# Side-chain substitutions in a minibinder against adenylate kinase

The target was adenylate kinase from Cytophagales.

Target sequence: MKQILIIYGPPYSGSSHTGLQIADYYKGVSLSVSDLMRKEVREKSKLGSLLSSYIQKGQVIPLSVTEQLLYESFKQHQNEELLVFINFPKNTSEAESIAEIAPLFGYQNINTVSLVINEQMIIERMQQANTHDVEAIWEKLESYYTNISFVINHYEETGILQVIDFSENVNFLVEEISKSTGLKVTP

Starting binder sequence: LKIPFSTYLKGMAHIVRIGHIIWKLARGDASKKEEKELLDQLEREIEAFAEFLKEVIAELRRQLQ

The predicted pose of the binder on its target:
């Protein structure tokens, strides 16, 4: 059965790297919305031209454009048994778009994992960074915690959220994810 | 007792905003005007966090009944 795994964790904590390791362990394909946008722009597709106009003007990407990007991404990867999103969707509208679009390509099973992070790693990075880099870390943390709570509430209410303590031991994380979601390693 | 993970994340947002302000003050390179503004922001954030915590406590007390 084709599946979606969504992984959340704060920036600068190692969670994104760990999310990629988890995707690799399951033989899944990780999708990055920013990478997908860059690909469309680079290829000068119809969607890429539209994206370029918003980017050049510094404008927020409309939900309808994000939905087209998602649709094309699912279409491109529809032969993959597992798709992995890291820190996406970022809001309930995008979450609803995934739930609406994914079944069109045979992805019926969506599981979400939120990693509880050891803040000491972020503190250590701040202690070693220059002042400008520390400011960027604070800004991204504020944005993450402020915005992600709404989409996490959505997944809690629909019963597809699992909360797992972060570990640098990827095998432990995969074991916990497999137990809570039923996801299996593909031979 | 049960706290939704989304409530935990909202609490973290308050903590991070407060920490960011304290970091800016601790650097010591803000102007006098900027320091006054940061102190006003810090007071507002502390009050907002206190209100958030009061709501969490009230809910947890309700669960104990």
């Amino acid at each position: 059965m084709k599946q979606i795994l969504i992984i959340y964790g704060p920036p600068y904590s190692g969670s994104s790297h760990t999310g990629l390791q988890i995707a690799d362990y399951y033989k899944g394909v990780s999708l990055s919305v920013s990478d997908l946008m860059r690909k469309e722009v680079r290829e000068k597709s119809k969607l890429g031209s539209l994206l370029s106009s918003y980017i050049q003007k510094g404008q927020v990407i409309p939900l309808s454009v994000t939905e087209q990007l998602l649709y094309e991404s699912f279409k491109q990867h529809q032969n993959e048994e597992l798709l992995v999103f890291i820190n996406f969707p970022k809001n309930t509208s995008e979450a609803e778009s995934i739930a609406e679009i994914a079944p069109l390509f045979g992805y019926q099973n969506i599981n979400t994992v939120s990693l509880v992070i050891n803040e000491q790693m972020i503190i250590e990075r701040m202690q070693q960074a220059n002042t400008h880099d520390v400011e960027a870390i604070w800004e991204k943390l504020e944005s993450y915690y402020t915005n992600i709570s709404f989409v996490i509430n959505h997944y809690e209410e629909t019963g597809i959220l699992q909360v797992i303590d972060f570990s640098e031991n990827v095998n432990f994380l995969v074991e916990e994810i497999s137990k809570s979601t039923g996801l299996k390693v593909t031979p | 007792l049960k706290i939704p993970f989304s409530t935990y994340l909202k609490g973290m947002a308050h903590i991070v905003r407060i920490g960011h302000i304290i970091w800016k003050l601790a650097r010591g390179d803000a102007s006098k005007k900027e320091e006054k503004e940061l102190l006003d922001q810090l007071e507002r954030e502390i009050e907002a966090f206190a209100e958030f915590l009061k709501e969490v406590i009230a809910e947890l007390r309700r669960q104990l009944q």

All structures and binding outcomes described here were computed, and none was measured.

1. The first round tested P4R/L9F. Binder Pro4, in a loop, had grazed target Glu156, while Leu9, in the binder's first helix, had rested against target Tyr145, Ser149 and Ile152. Under these substitutions, predicted binding was essentially unaffected, and the starting design was kept. Arg4 hydrogen-bonded to target Asn153 and formed salt bridges with Glu156 and Glu157, and Phe9 additionally reached target Tyr144 and Ile148. Lost packing at binder Ser6 and His20 may have offset these additions.

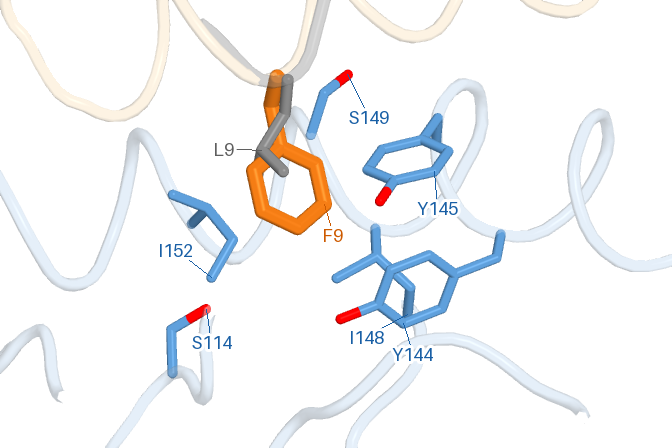
L9F, with the old side chain in gray, the new one in orange, and target residues including Tyr144, Tyr145 and Ile148 in blue. In every panel, a dashed line is a polar contact in that particular model; only those that persist from model to model count as bonds in the text.

2. L9A/V16H/H20Y changed Leu9 together with binder Val16, which had lain against target Trp138, Leu141, Glu142 and Tyr145, and binder His20, which had touched Trp138 and hydrogen-bonded to Glu135 and Glu142. The variant's predicted affinity was far lower than that of the starting design, and it was dropped. No reliable bound structure emerged, so contacts could not explain the result. Shrinking one hydrophobic side chain and making another polar plausibly contributed.

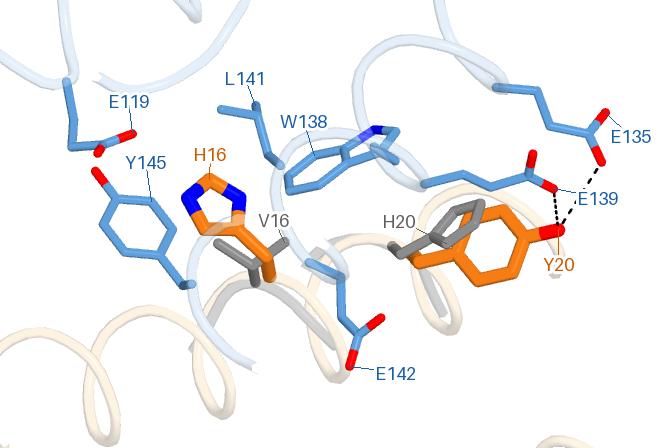
V16H/H20Y near target Glu135, Trp138, Leu141, Glu142 and Tyr145.

3. P4K/Y8R replaced binder Pro4, beside target Glu156, and binder Tyr8, which had hydrogen-bonded to target Glu119. In terms of predicted binding, this was an improvement, and the variant became the best design so far. Lys4 lay against target Glu156, hydrogen-bonded to Asn153 and formed a salt bridge with Glu157, whereas Arg8 only brushed target Val116. Added positive charge probably suited this acidic region, although neither substitution was tested alone.

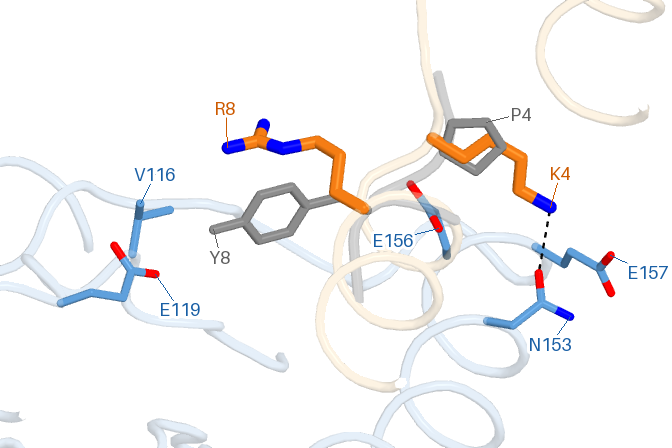
P4K/Y8R with target Val116, Glu119, Asn153, Glu156 and Glu157.

4. K4P/F5I removed the lysine that had engaged target Asn153, Glu156 and Glu157, and replaced binder Phe5, which had covered target Ser114, Val116 and Val163. For this variant, the computed strength of binding shrank sharply, and neither change was kept. Pro4 made only glancing contact with Glu156. Ile5 touched target Glu156, Leu161 and Val163 but missed Ser114 and Val116. Both the lost polar contacts and the shorter, branched side chain at position 5 could have mattered.

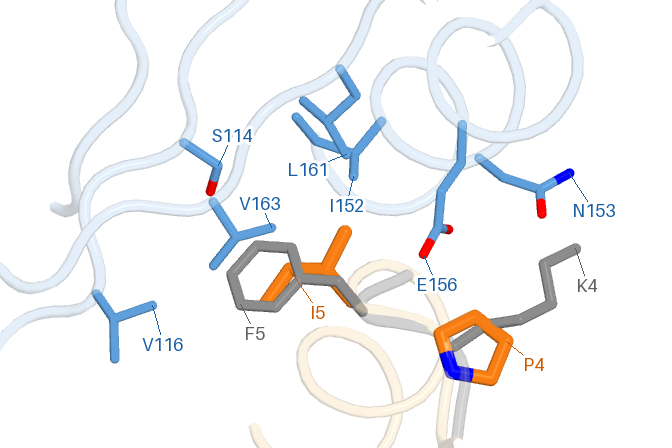
K4P/F5I with target Ser114, Val116, Asn153, Glu156 and Val163.

5. K4P/G19L/H20K/W23H combined the same reversion with changes around target Trp138. Binder Gly19 had skimmed that ring, His20 had contacted it along with Glu135 and Glu142, and binder Trp23 had spanned target Thr131, Val134, Glu135 and Trp138. Under these substitutions, modelled binding was far worse, and the variant was discarded. Leu19 met Trp138, and Lys20 formed salt bridges with target Glu139 and Glu142, but His23 retained only Val134 and Trp138. The new contacts apparently could not make up for those surrendered by Lys4, His20 and Trp23.

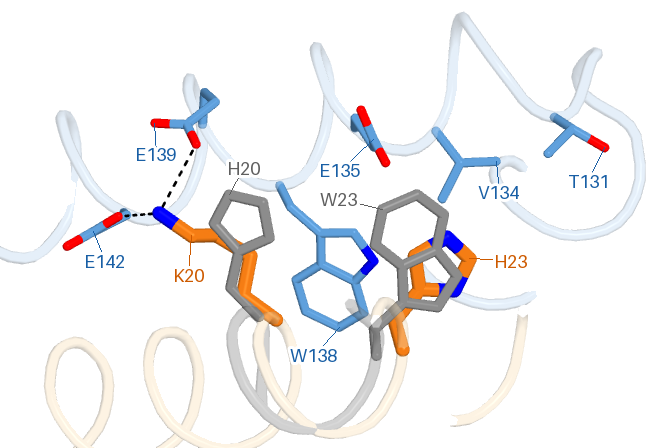
H20K/W23H near target Val134, Glu135, Trp138, Glu139 and Glu142.

6. A13Q/R17N altered the middle of the first helix, where Ala13 had touched target Tyr145, and Arg17 had lain against target Glu142 and hydrogen-bonded to Thr146. Predicted affinity seemed about the same as that of the best design so far, which was retained. Gln13 hydrogen-bonded to the backbone of Thr146, while Asn17 scarcely reached Glu142. One bond to Thr146 may simply have replaced another.

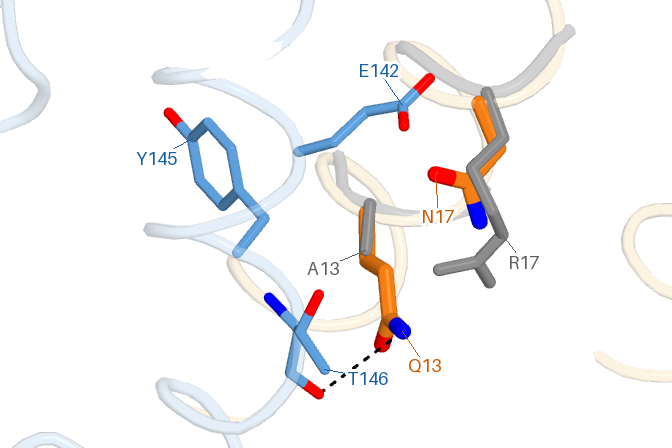
A13Q/R17N with target Glu142, Tyr145 and Thr146.

7. L9N/G19D replaced binder Leu9, seated against target Tyr145, Ser149 and Ile152, and Gly19, at the edge of target Trp138. In terms of computed binding, this was a large step backward, and it was not carried forward. Asn9 kept only Tyr145, Asp19 pressed against Trp138, and binder His20 lost its hold on target Glu142. Polar groups give up favorable contacts with water when placed against nonpolar surfaces, a likely cost at both positions.

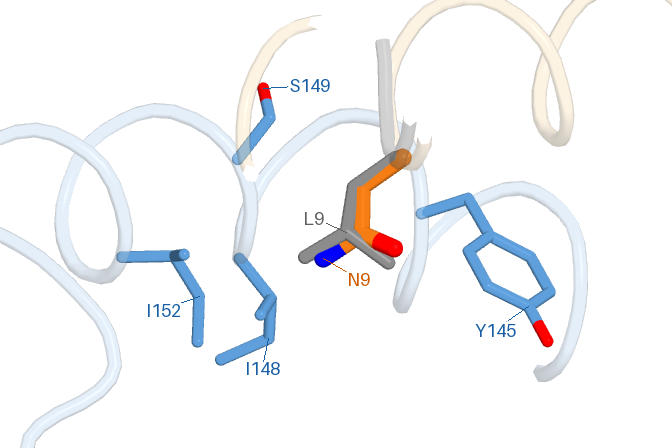
L9N with target Tyr145, Ile148, Ser149 and Ile152.

8. Next came F5E/K24R/R27V. Binder Phe5 had covered target Ser114, Val116 and Val163, Lys24 had grazed target Glu135, and Arg27 had touched target Thr131 and formed a salt bridge with Glu135. The predicted strength of binding grew, making this the best design so far. Glu5 hydrogen-bonded to Ser114 and lay against target Ile152, Leu161 and Val163, while Arg24 and Val27 made only marginal contact. Binder Arg8, Met12 and His20 gained packing, although Lys4 lost its salt bridge. Glutamate may have suited the site by combining a stem that packs with a tip that accepts hydrogen bonds, but its contribution was not isolated.

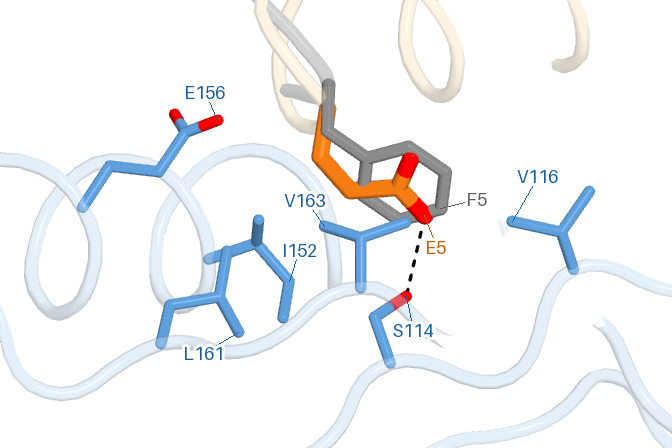
F5E among target Ser114, Val116, Ile152, Leu161 and Val163.

9. K4H/R17Y/W23Q/R24D spanned the interface. Binder Lys4 had engaged target Asn153 and Glu156, Arg17 had contacted target Glu142 and Thr146, Trp23 had covered the patch around target Val134, and Arg24 had skimmed target Glu135. Under these substitutions, predicted binding was much worse, and all were rejected. Tyr17 preserved the arginine's contacts, but His4 lost the bond to Asn153, Gln23 touched only target Trp138, and Asp24 sat near Glu135. Lost contacts and repulsion between like charges were plausible causes.

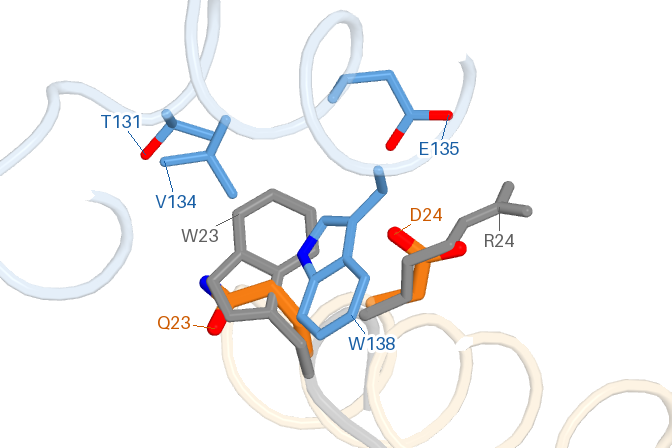
W23Q/R24D with target Thr131, Val134, Glu135 and Trp138.

10. E5Q/R24V/V27S replaced binder Glu5, bonded to target Ser114, along with Arg24 and Val27, which had lightly touched target Glu135 and Thr131, respectively. The variant's modelled affinity was far lower than that of the best design so far, and it was set aside. Gln5 kept the hydrogen bond but lost target Leu161, Ser27 made no lasting contact, and binder Leu9 lost target Ile152. These modest shifts did not fully explain so large a decline.

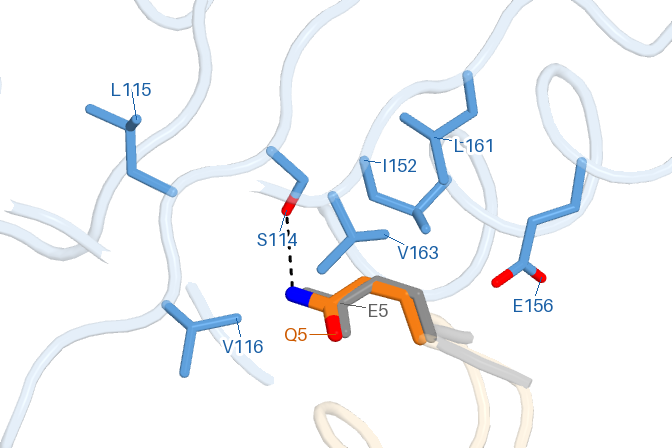
E5Q near target Ser114, Ile152, Glu156, Leu161 and Val163.

11. In K10Y/I21P/V27R/E59N, binder Lys10 had rested on target Ser149 and Val27 had brushed target Thr131. Neither binder Ile21 nor Glu59, in the second helix, had made consistent contact. In terms of predicted binding, the set was an improvement, and it became the best design so far. Tyr10 reached target Phe150 as well as Ser149, and the restored Arg27 hydrogen-bonded to Thr131. Either could have helped. Pro21 and Asn59 made no lasting contact, and since proline usually strains a helix, its retention was no evidence of benefit.

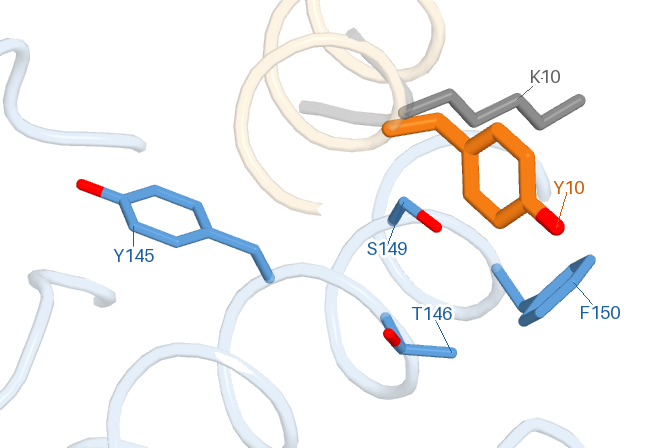
K10Y with target Tyr145, Thr146, Ser149 and Phe150.

12. G19L/H20K/W23F changed the binder residues around target Trp138. Gly19 had grazed that ring, His20 had also hydrogen-bonded to target Glu135, and Trp23 had stretched across to target Thr131. For this variant, the computed strength of binding shrank, and it was not kept. Leu19 and Lys20 touched Trp138, and Lys20 paired with target Glu142, but Phe23 reached only target Val134, and binder Arg24 lost a salt bridge to Glu135. As in rounds 5 and 9, a smaller residue at position 23 seemed unable to replace tryptophan's broad ring.

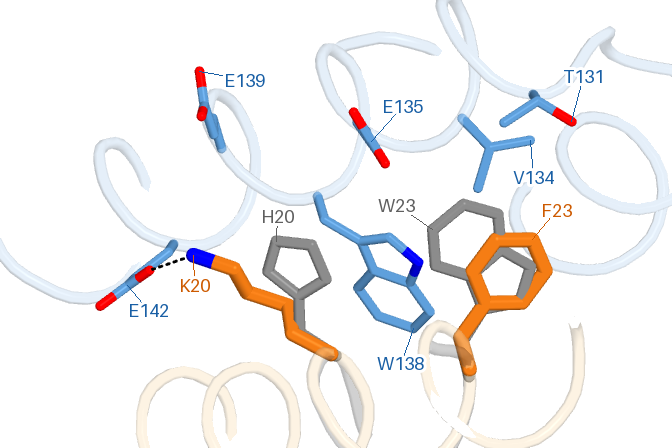
H20K/W23F near target Thr131, Val134, Glu135, Trp138 and Glu142.

13. K4T/R8V/L9F/V16F replaced binder Lys4, bonded to target Asn153, Arg8, resting on target Val116, and Leu9 and Val16, which had flanked target Tyr145. Under these substitutions, predicted binding was far worse, and the variant was dropped. Thr4 lost the hydrogen bond, Val8 lost its contact, and binder Tyr10 left target Phe150. Phe9 added target Tyr144, while Phe16 met the same partners as valine. Extra bulk apparently did not compensate for the losses.

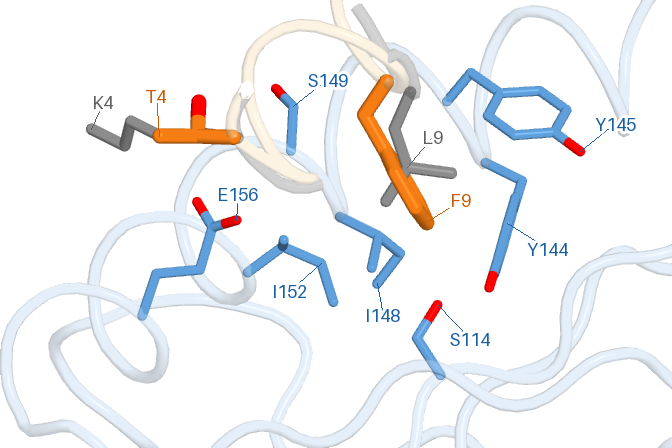
K4T/L9F with target Tyr144, Tyr145, Ile148, Ile152 and Glu156.

14. K4F/E5Q/R8L/L9F changed binder residues whose partners had included target Asn153, Ser114, Val116 and Tyr145, respectively. Computed affinity was much lower than that of the best design so far, which stood. Phe4 and Gln5 made no side-chain hydrogen bonds to the target, Leu8 disengaged, and binder Ser6 lost its side-chain bond to target Glu156. Phe9 again reached target Tyr144, so erosion of the polar network seemed a likely cause.

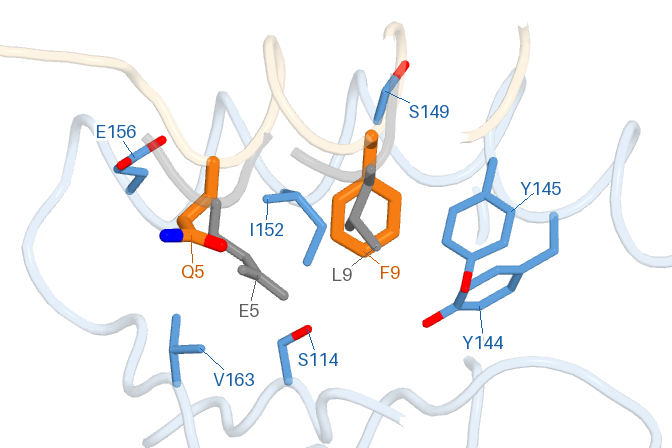
E5Q/L9F near target Ser114, Tyr144, Tyr145, Glu156 and Val163.

15. S6A/R8Y replaced binder Ser6, whose hydroxyl had hydrogen-bonded to target Asn153 and Glu156, and Arg8, which had lain on target Val116. In terms of predicted binding, this was a large step backward, and it was rejected. Ala6 kept its packing and backbone bond but lacked the hydroxyl. Tyr8 traded Val116 for a hydrogen bond to target Glu119, and binder Arg24 lost its salt bridge. The missing hydroxyl and the lost positive charge may both have counted.

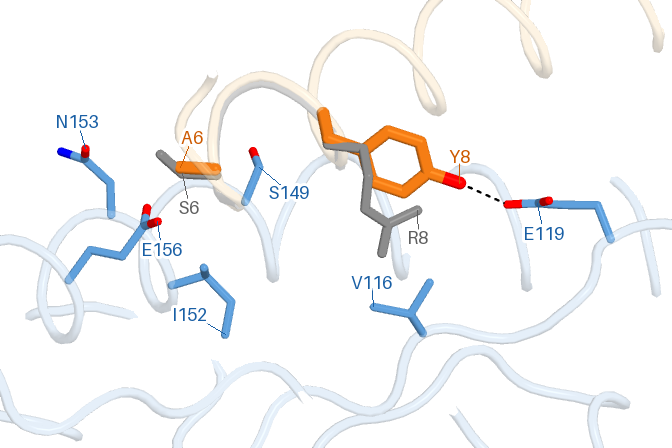
S6A/R8Y with target Val116, Glu119, Asn153 and Glu156.

The best design overall came from round 11. It carried P4K/F5E/Y8R/K10Y/I21P/K24R/E59N, had a confidently modelled interface, and was predicted to bind far better than the starting design.

Final binder sequence: LKIKESTRLYGMAHIVRIGHPIWRLARGDASKKEEKELLDQLEREIEAFAEFLKEVIANLRRQLQ

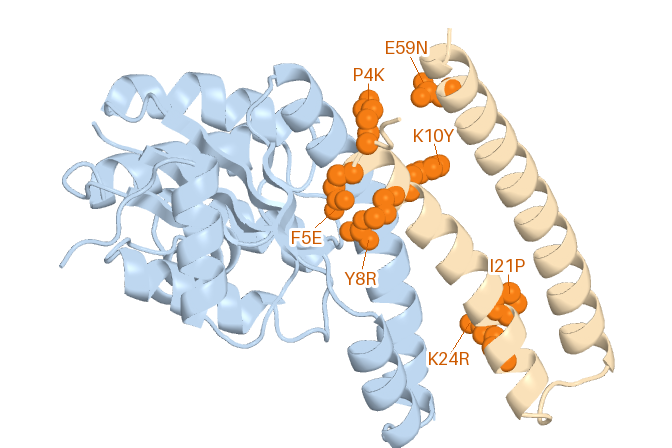
The final complex, with the target in pale blue, the binder in pale orange, and side chains that differ from the start as orange spheres.

The predictions favored a binding helix with a polar anchor at its beginning: a long, positive side chain at position 4 near target Asn153 and Glu156, glutamate at 5 reaching target Ser114, serine's hydroxyl at 6, and arginine at 8. In the middle, they favored moderately sized hydrophobic residues, Leu9 and Val16, around target Tyr145, with an aromatic ring at 10 beside target Phe150. Farther along, they favored His20 and the broad Trp23 against target Trp138, and arginines at 24 and 27 facing target Glu135 and Thr131. Binder positions 13 and 17 tolerated a paired polar exchange.

The predictions disfavored variants that removed the hydrogen bonds at positions 4 to 6, made position 9 small or polar, enlarged Gly19, shrank Trp23, or placed an acid beside target Glu135. Because every round combined substitutions, each single-position preference remained an inference.